The target is a PadR family transcriptional regulator from unclassified Actinomycetota.

Target sequence: MASGNVGDVSFGARSSYLRSCALLLLTEGPKHGYELLVQLSERGYGDADPGGLYRALRSMEEEGLVCSSWEYGDFGPARRVYAVTEQGVVELRDSVATMRDMRRRLSRFLRHYRNLADESLATESAARAS

Starting nanobody (VHH), numbered sequentially along the chain: QVQLQESGGGLVQAGGSLRLSCVASGRTSSIDQMVWFRQAPGKERKFVAAIFFGTTLYAESVKGRFTISRDNAKNTVHLQMNSLKPEDTAVYYCHSYNEITDEQYWGKGTQVTVSS

Modelled complex:
């Protein structure tokens, strides 16, 4: 993969992450779409992305991971309320396992990089002292 | 199809006030669900305030200072911004989502600059 195209890889990971964050928040109880949007933004789950969120919710509903119902107001427009399903909870648990594995791999990568950087500094310091 | 247009931005001293407006035109009542976002240069876009079928929500950083309201007669949503801080400097965008049609719309943005 080209270094200038890291965004494409991150987009795939970001999309999966956005879905997992939405599922996690819904385990707290049913929420309107814009409540999810507010909470995702306020909790630092990245850029505010209402289009991405609504697409993810629709996709997850089609997959059976969330469900929605209409909450009545007076005679005005109804609002969708989303809730996580049993299948959504299973999906979330699987996603958490994947995230833990990815964190381990990233930690290994960063430790390796640090060790190589430390070796370069040690070599540079020894050269200066000689 | 809906078109959103923001107005009311400008330069203001810290502690001052501005009133932003987002006018919706077209064949929909999309002002029932309107969200203000802001984006400072080089930063991620952040939620500011929302109005949602009479319910209002605010980002923690603006609570008590900003007020969102709706004028159905003019098909307009307002953001009253008081006690402005330099950190409020950003381009402010309005966004509308129609849950029935699954359509979303963005305005072009209005610049707010708060000088110290």
């Amino acid at each position: 993969m080209a270094s200038g195209n890291v965004g494409d890889v991150s987009f795939g990971a970001r999309s999966s992450y956005l879905r997992s964050c939405a599922l996690l928040l819904l385990t707290e109880g049913p929420k309107h779409g814009y409540e999810l949007l507010v909470q995702l933004s306020e909790r630092g789950y990245g850029d505010a992305d209402p289009g991405g969120l609504y697409r993810a919710l629709r996709s997850m509903e089609e997959e059976g991971l969330v469900c929605s119902s209409w909450e009545y107001g007076d005679f005005g427009p109804a609002r969708r309320v989303y809730a996580v399903t049993e299948q959504g909870v299973v999906e979330l648990r699987d996603s958490v396992a994947t995230m833990r594995d990815m964190r381990r791999r990233l930690s290994r990568f960063l430790r390796h990089y640090r060790n190589l950087a430390d070796e370069s500094l040690a070599t540079e310091s020894a050269a200066r002292a000689s | 199809q809906v078109q959103l247009q923001e107005s009311g931005g400008g330069l203001v001293q810290a502690g001052g006030s501005l009133r932003l407006s987002c006018v919706a035109s077209g064949r929909t009542s999309s002002i029932d669900q309107m969200v203000w976002f802001r984006q400072a240069p080089g930063k991620e876009r952040k939620f500011v305030a929302a109005i949602f079928f009479g319910t209002t929500l605010y980002a923690e950083s603006v609570k008590g200072r900003f007020t969102i309201s709706r004028d159905n007669a003019k098909n307009t949503v307002h953001l009253q911004m008081n006690s402005l801080k330099p950190e409020d400097t950003a381009v402010y965008y309005c966004h509308s989502y129609n849950e029935i049609t699954d359509e979303q719309y963005w305005g072009k943005g209005t610049q707010v600059t708060v000088s110290s």

Every structure and change in binding here is a computed estimate, plausible but never measured.

## Step 1: Positions 97 and 102

Y97→E/D102→T, both in the binder's CDR3, is predicted to weaken binding and is dropped. It trades an aromatic ring for an acid and removes another acid further along the loop. Neither this variant nor the starting design can be placed reliably on the target, so contacts cannot explain the difference.

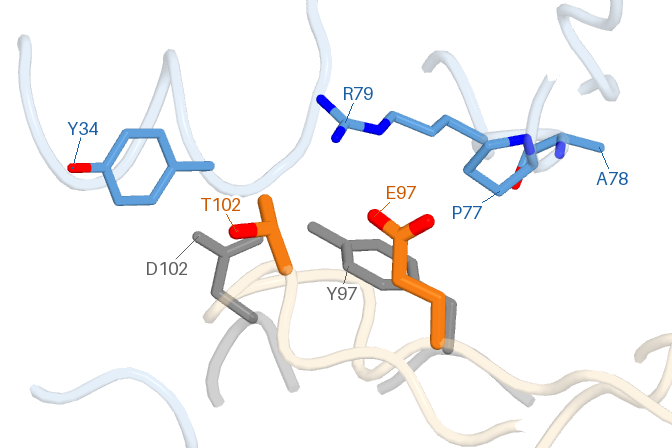
Y97→E/D102→T near target Y34, P77 and R79, with the old binder laid onto the new pose (old side chains gray, new ones orange, target residues blue). Throughout, dashed lines are the polar contacts of just the one model drawn; the text counts only contacts that most of the models share.

## Step 2: Positions 35, 53 and 57

V35→E/F53→L/L57→D is a poorer predicted binder than the start. Acids replace two hydrophobic side chains in CDR1 and CDR2, and position 53 loses its ring. The binding mode is still uncertain, leaving the cause open.

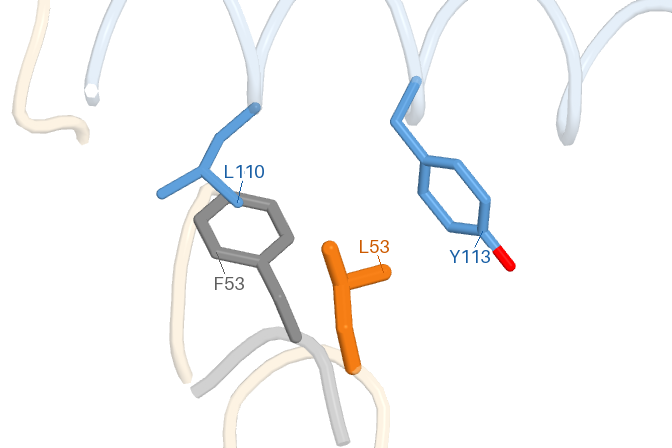
F53→L with target L110 and Y113, the old binder laid onto the new pose.

## Step 3: Position 52

F52→G is expected to reduce affinity, so the start remains the working design. Glycine removes this CDR2 side chain altogether and frees the backbone, but there is no dependable complex to show which effect matters.

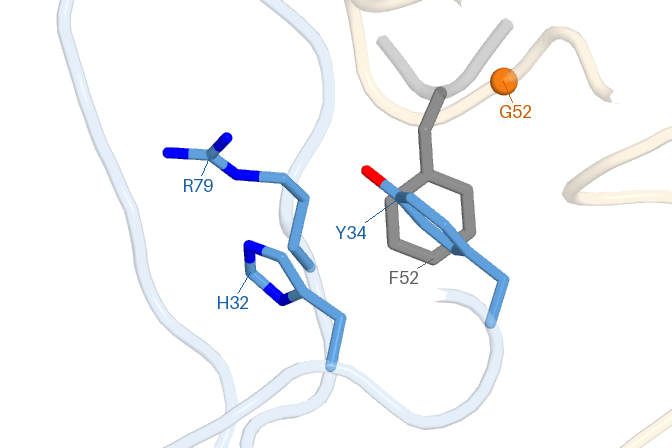
F52→G beside target H32, Y34 and R79.

## Step 4: Positions 52, 53 and 102

F52→V/F53→L/D102→W is predicted to strengthen binding and becomes the working design. The nanobody now settles into a definite position. In CDR2, V52 rests against target Y34 and R79, and L53 also leans on R79. In CDR3, W102 lies against target R58 and R80.

Arginine has an aliphatic stem and a flat charged tip, so it can accommodate both aliphatic and aromatic partners. That may explain the gain, though no single substitution can take the credit.

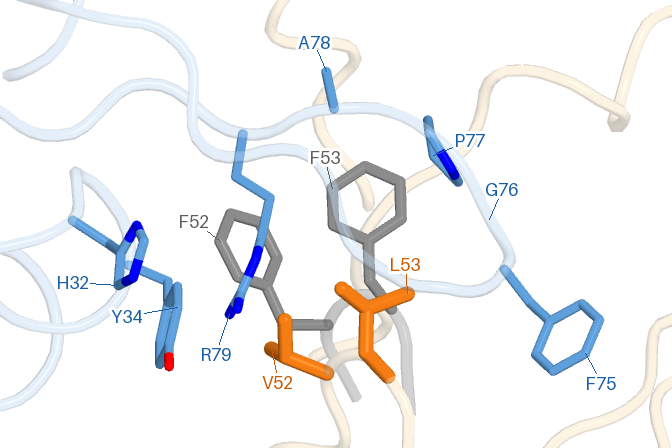
F52→V/F53→L with target H32, Y34 and the stretch from F75 to R79.

## Step 5: Positions 32, 52 and 53

D32→E/V52→L/L53→S leaves predicted binding about the same and is not carried forward. In CDR1, D32 touches target P77 and R79, whereas E32 keeps only P77. Binder L52 meets target Y34 and R79 just as valine does, and S53 gives up leucine's contact with R79 without finding another. That leucine contact may be worth little, unless the other substitutions make up for its loss.

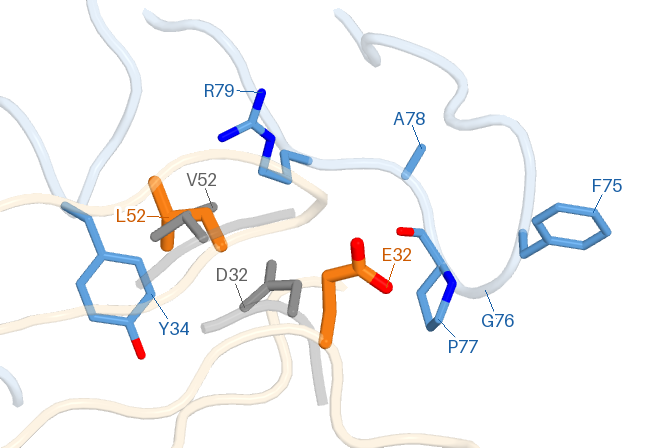
D32→E/V52→L with target Y34 and the stretch from F75 to R79.

## Step 6: Positions 53, 102 and 104

L53→F/W102→G/Q104→N is expected to be a much weaker binder, and its placement becomes unreliable. In the working design, L53 contacts target R79, W102 covers target R58 and R80, and Q104 touches target P50 while hydrogen bonding to the backbone of G51. Glycine offers the arginines no side chain, asparagine may fall short of G51, and phenylalanine brings bulk back to CDR2. Any of these could contribute, and none is kept.

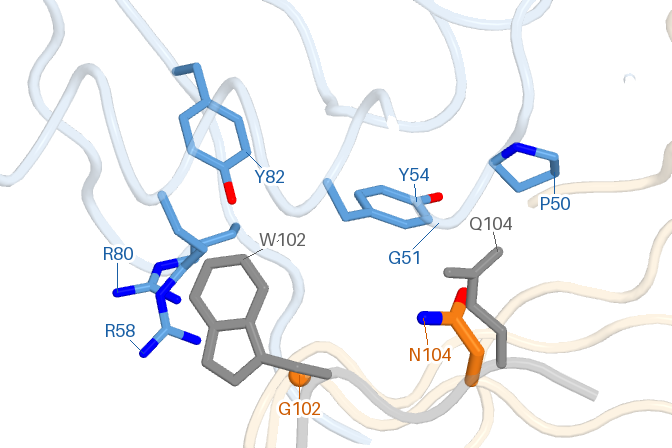
W102→G/Q104→N with target P50, G51, Y54, R58, R80 and Y82.

## Step 7: Positions 97 and 100

Y97→W/I100→W is predicted to weaken binding sharply and is discarded. Beforehand, binder Y97 sits against target Y54, and I100 only grazes target W70. With two tryptophans in their place, no convincing complex forms. Perhaps CDR3 has too little room for one or both of the larger rings.

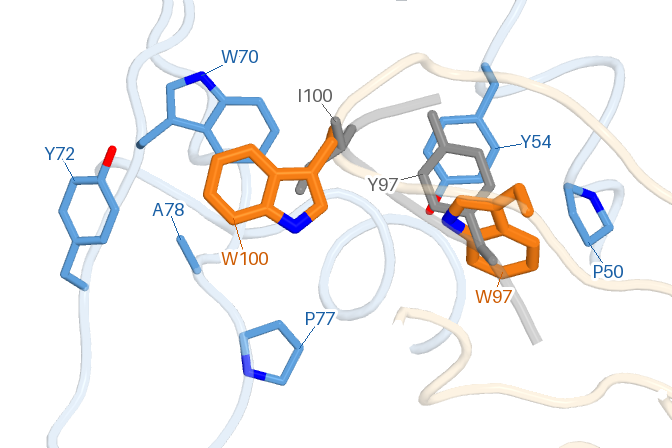
Y97→W/I100→W among target P50, Y54, W70, Y72 and P77.

## Step 8: Positions 30 and 99

S30→N/E99→D gives a poorer predicted binder with no settled orientation, so the working design stays. Binder S30 has no lasting target contact, while E99 lies against target W70, R79 and R80 and makes hydrogen bonds with R80, including one to its backbone. Aspartate keeps the charge but is one methylene shorter. Lost reach is therefore the likelier explanation, although S30→N cannot be excluded.

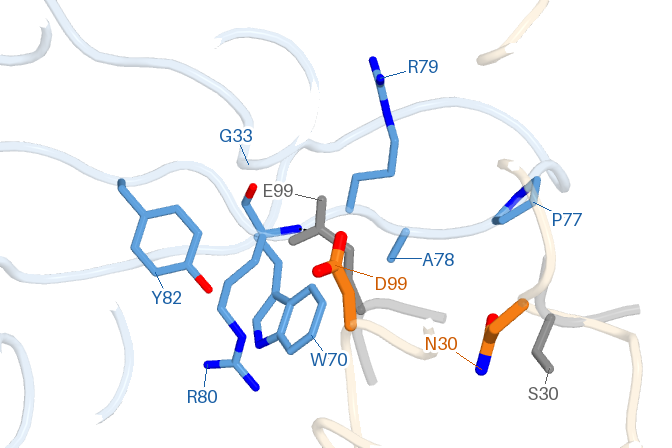
S30→N/E99→D with target G33, W70, P77 to R80, and Y82.

## Step 9: Position 53

L53→D on its own is expected to enhance affinity greatly, and it joins the working design. Leucine merely rests against target R79, whereas aspartate forms a salt bridge with it. The gain comes even though binder E99 loses its hydrogen bond to the backbone of target R80. Matching the charge of R79 appears far more useful here than offering it hydrophobic surface, which also fits the lack of change with neutral serine in step 5.

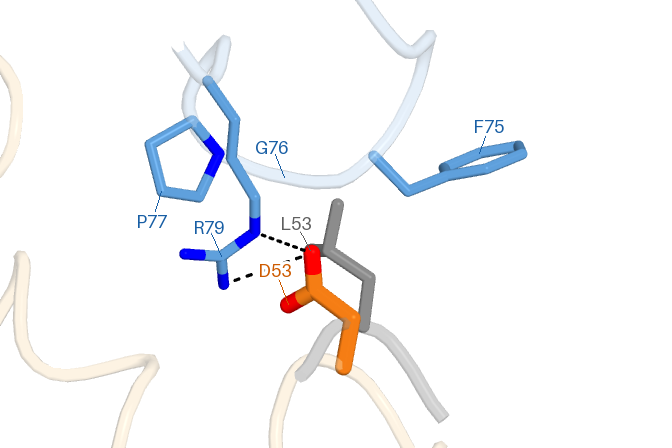
L53→D beside target F75, G76, P77 and R79.

## Step 10: Position 104

With Q104→E, the nanobody is a better predicted binder, and the substitution is kept. Both side chains hydrogen bond to the backbone of target G51, so the direct contact does not explain the gain. Elsewhere in CDR3, E99 recovers its bond to the backbone of target R80. That may help, as may a carboxylate's greater strength as a hydrogen bond acceptor.

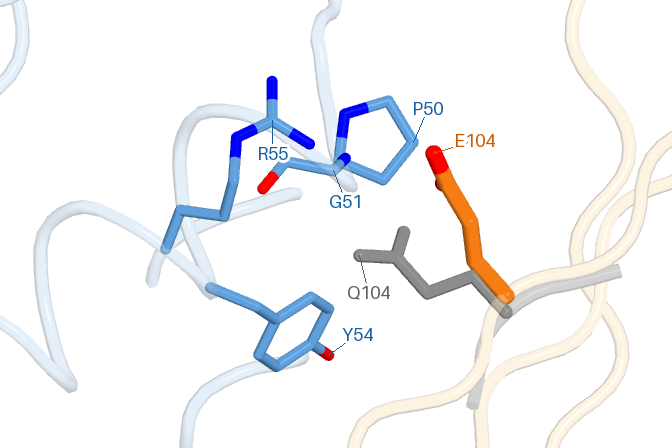
Q104→E next to target P50, G51, Y54 and R55.

## Step 11: Position 99

E99→R is expected to reduce affinity severely and is rejected. Glutamate lies against target R80 and bonds to its backbone, but with arginine the binding mode is no longer well defined. A longer, positive side chain probably suits this arginine-rich patch badly, and it cannot accept a hydrogen bond as the carboxylate does.

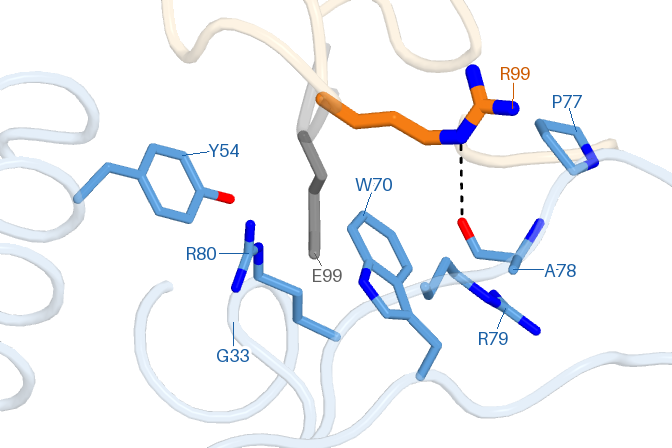
E99→R with target Y54, W70 and P77 to R80.

## Step 12: Positions 32, 99 and 104

D32→W/E99→A/E104→Y is a far poorer predicted binder, without a trustworthy placement, and is set aside. Three engaged acids disappear together. D32 has been touching target P77 and forming a salt bridge and a backbone hydrogen bond with target R79, while E99 and E104 have been bonding to the target backbone at R80 and G51. Lost polar contacts and added bulk are both plausible causes, and their shares cannot be separated.

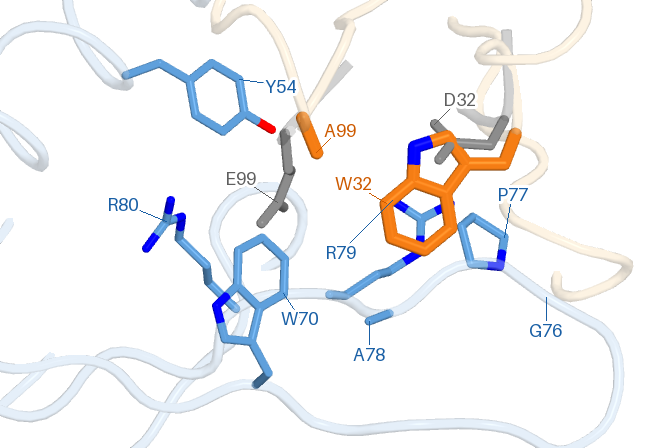
D32→W/E99→A near target Y54, W70 and G76 to R80, with the variant laid onto the earlier design's pose.

## Step 13: Positions 32 and 102

D32→S/W102→D is predicted to strengthen binding, and both substitutions enter the working design. S32 gives up the salt bridge to target R79, but still bonds to it through its own backbone and still touches target P77. Position 102 returns to its original aspartate, exchanging tryptophan's contacts with target R58 and R80 for a salt bridge to R58.

CDR3 also engages more fully: N98 now meets target P77, and E99 gains contact with target Y54 and a hydrogen bond to target Y82. The smaller side chains may let the loop seat more closely, but either substitution could be responsible.

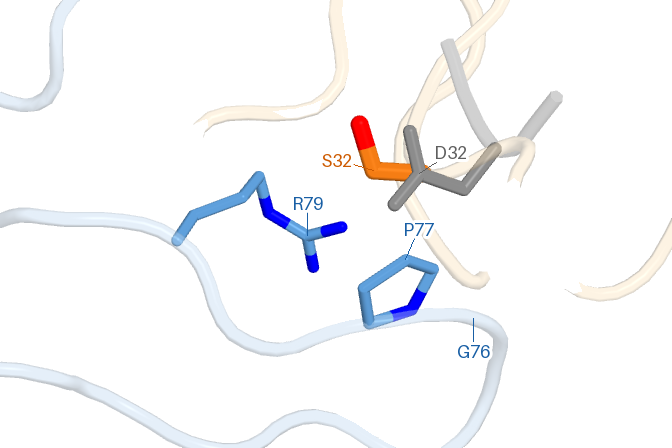
D32→S beside target G76, P77 and R79.

## Step 14: Positions 52 and 95

V52→L/H95→D is expected to be a far weaker binder and is not adopted. L52 keeps valine's contact with target Y34 but loses R79, and D95 only brushes target P50, where histidine sat against it. Binder N98 and I100 come away from target P77, E99 loses its bond to target Y82, and framework E44 ends up near the like charge of target D47.

Since leucine at 52 is tolerated in step 5, suspicion falls on putting an acid against the nonpolar proline ring. The background differs, however, so this is only an inference.

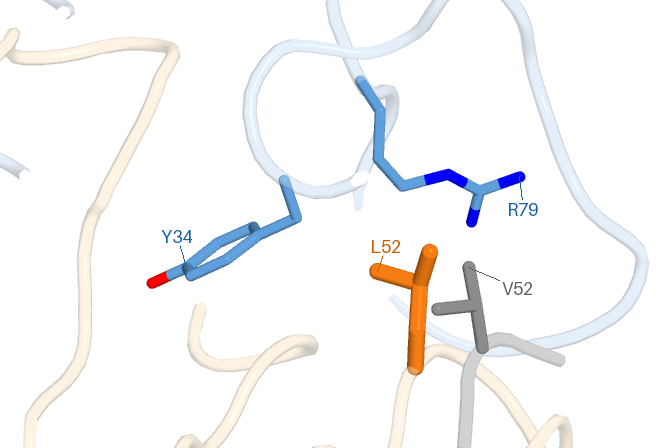
V52→L with target Y34 and R79.

## Step 15: Positions 54, 97 and 99

G54→I/Y97→L/E99→D is predicted to weaken binding greatly, leaving no reliable complex, and the working design is unchanged. Binder G54 has only a glancing contact with target F75, and isoleucine may crowd or strain CDR2. Leucine removes the ring that binder Y97 sets against target Y54. Aspartate may be too short to reproduce E99's bonds to target Y82 and the R80 backbone, echoing step 8, though again it does not come alone.

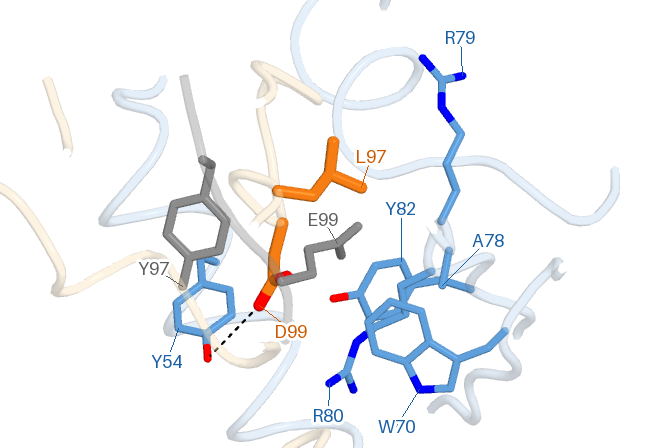
Y97→L/E99→D with target Y54, W70, A78 to R80, and Y82.

## Step 16: Position 99

E99→K makes a much poorer predicted binder and is dropped. Glutamate fits among target Y54, W70 and R80, bonding to Y82 and the R80 backbone. With lysine the nanobody shifts, and K99 instead touches target P77 and bonds through its backbone to target R58. Binder R45, V52 and N98 lose their contacts with target A48, R79 and P77, respectively. As with arginine, reversing this charge seems to unsettle the wider interface.

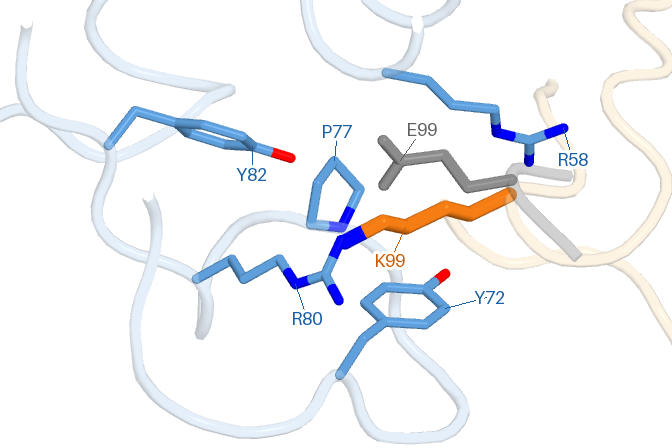
E99→K with target R58, Y72, P77, R80 and Y82, the old binder laid onto the new pose.

## The resulting design

The best design is the one from step 13, a far better predicted binder than the start, with a confidently modelled interface. It carries D32→S/F52→V/F53→D/Q104→E, with position 102 back at aspartate.

Final sequence: QVQLQESGGGLVQAGGSLRLSCVASGRTSSISQMVWFRQAPGKERKFVAAIVDGTTLYAESVKGRFTISRDNAKNTVHLQMNSLKPEDTAVYYCHSYNEITDEEYWGKGTQVTVSS

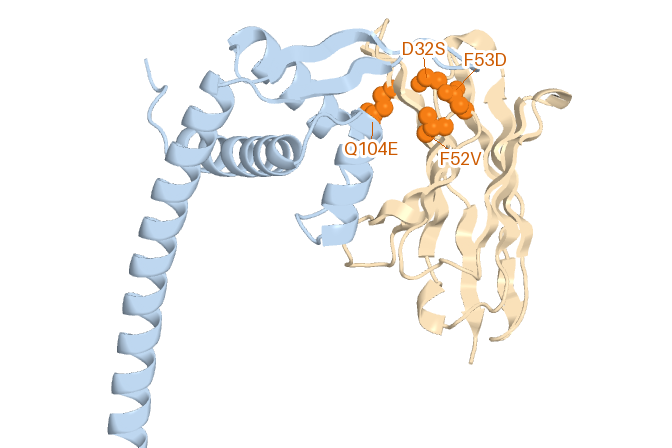
The whole final complex, with the target pale blue, the binder pale orange and the side chains that differ from the start as orange spheres.

## What this target wants

The predictions favor acids placed where they reach specific partners. The clearest cases, each tested alone, are binder D53 pairing with target R79, E104 bonding to the target G51 backbone, and E99 bonding to target Y82 and the R80 backbone. Binder D102, opposite target R58, is favored together with a small serine at 32, so not every available salt bridge needs filling.

Around these, the favored design keeps a compact valine at 52 against target Y34 and R79, Y97 against target Y54, and H95 against target P50. The framework also takes part, although no step tests it: F37 and W106 meet target P50, R45 bonds to target D47 and A48, and F47 lies on target V38 and E42.

Above all, the predictions argue against a positive charge at binder position 99, and they also disfavor glycine at 52. With less certainty, because these substitutions come in groups, they advise against shortening E99, putting an acid at 95, stripping 102 to glycine, or adding bulky aromatics at 32, 97, 100 or 104.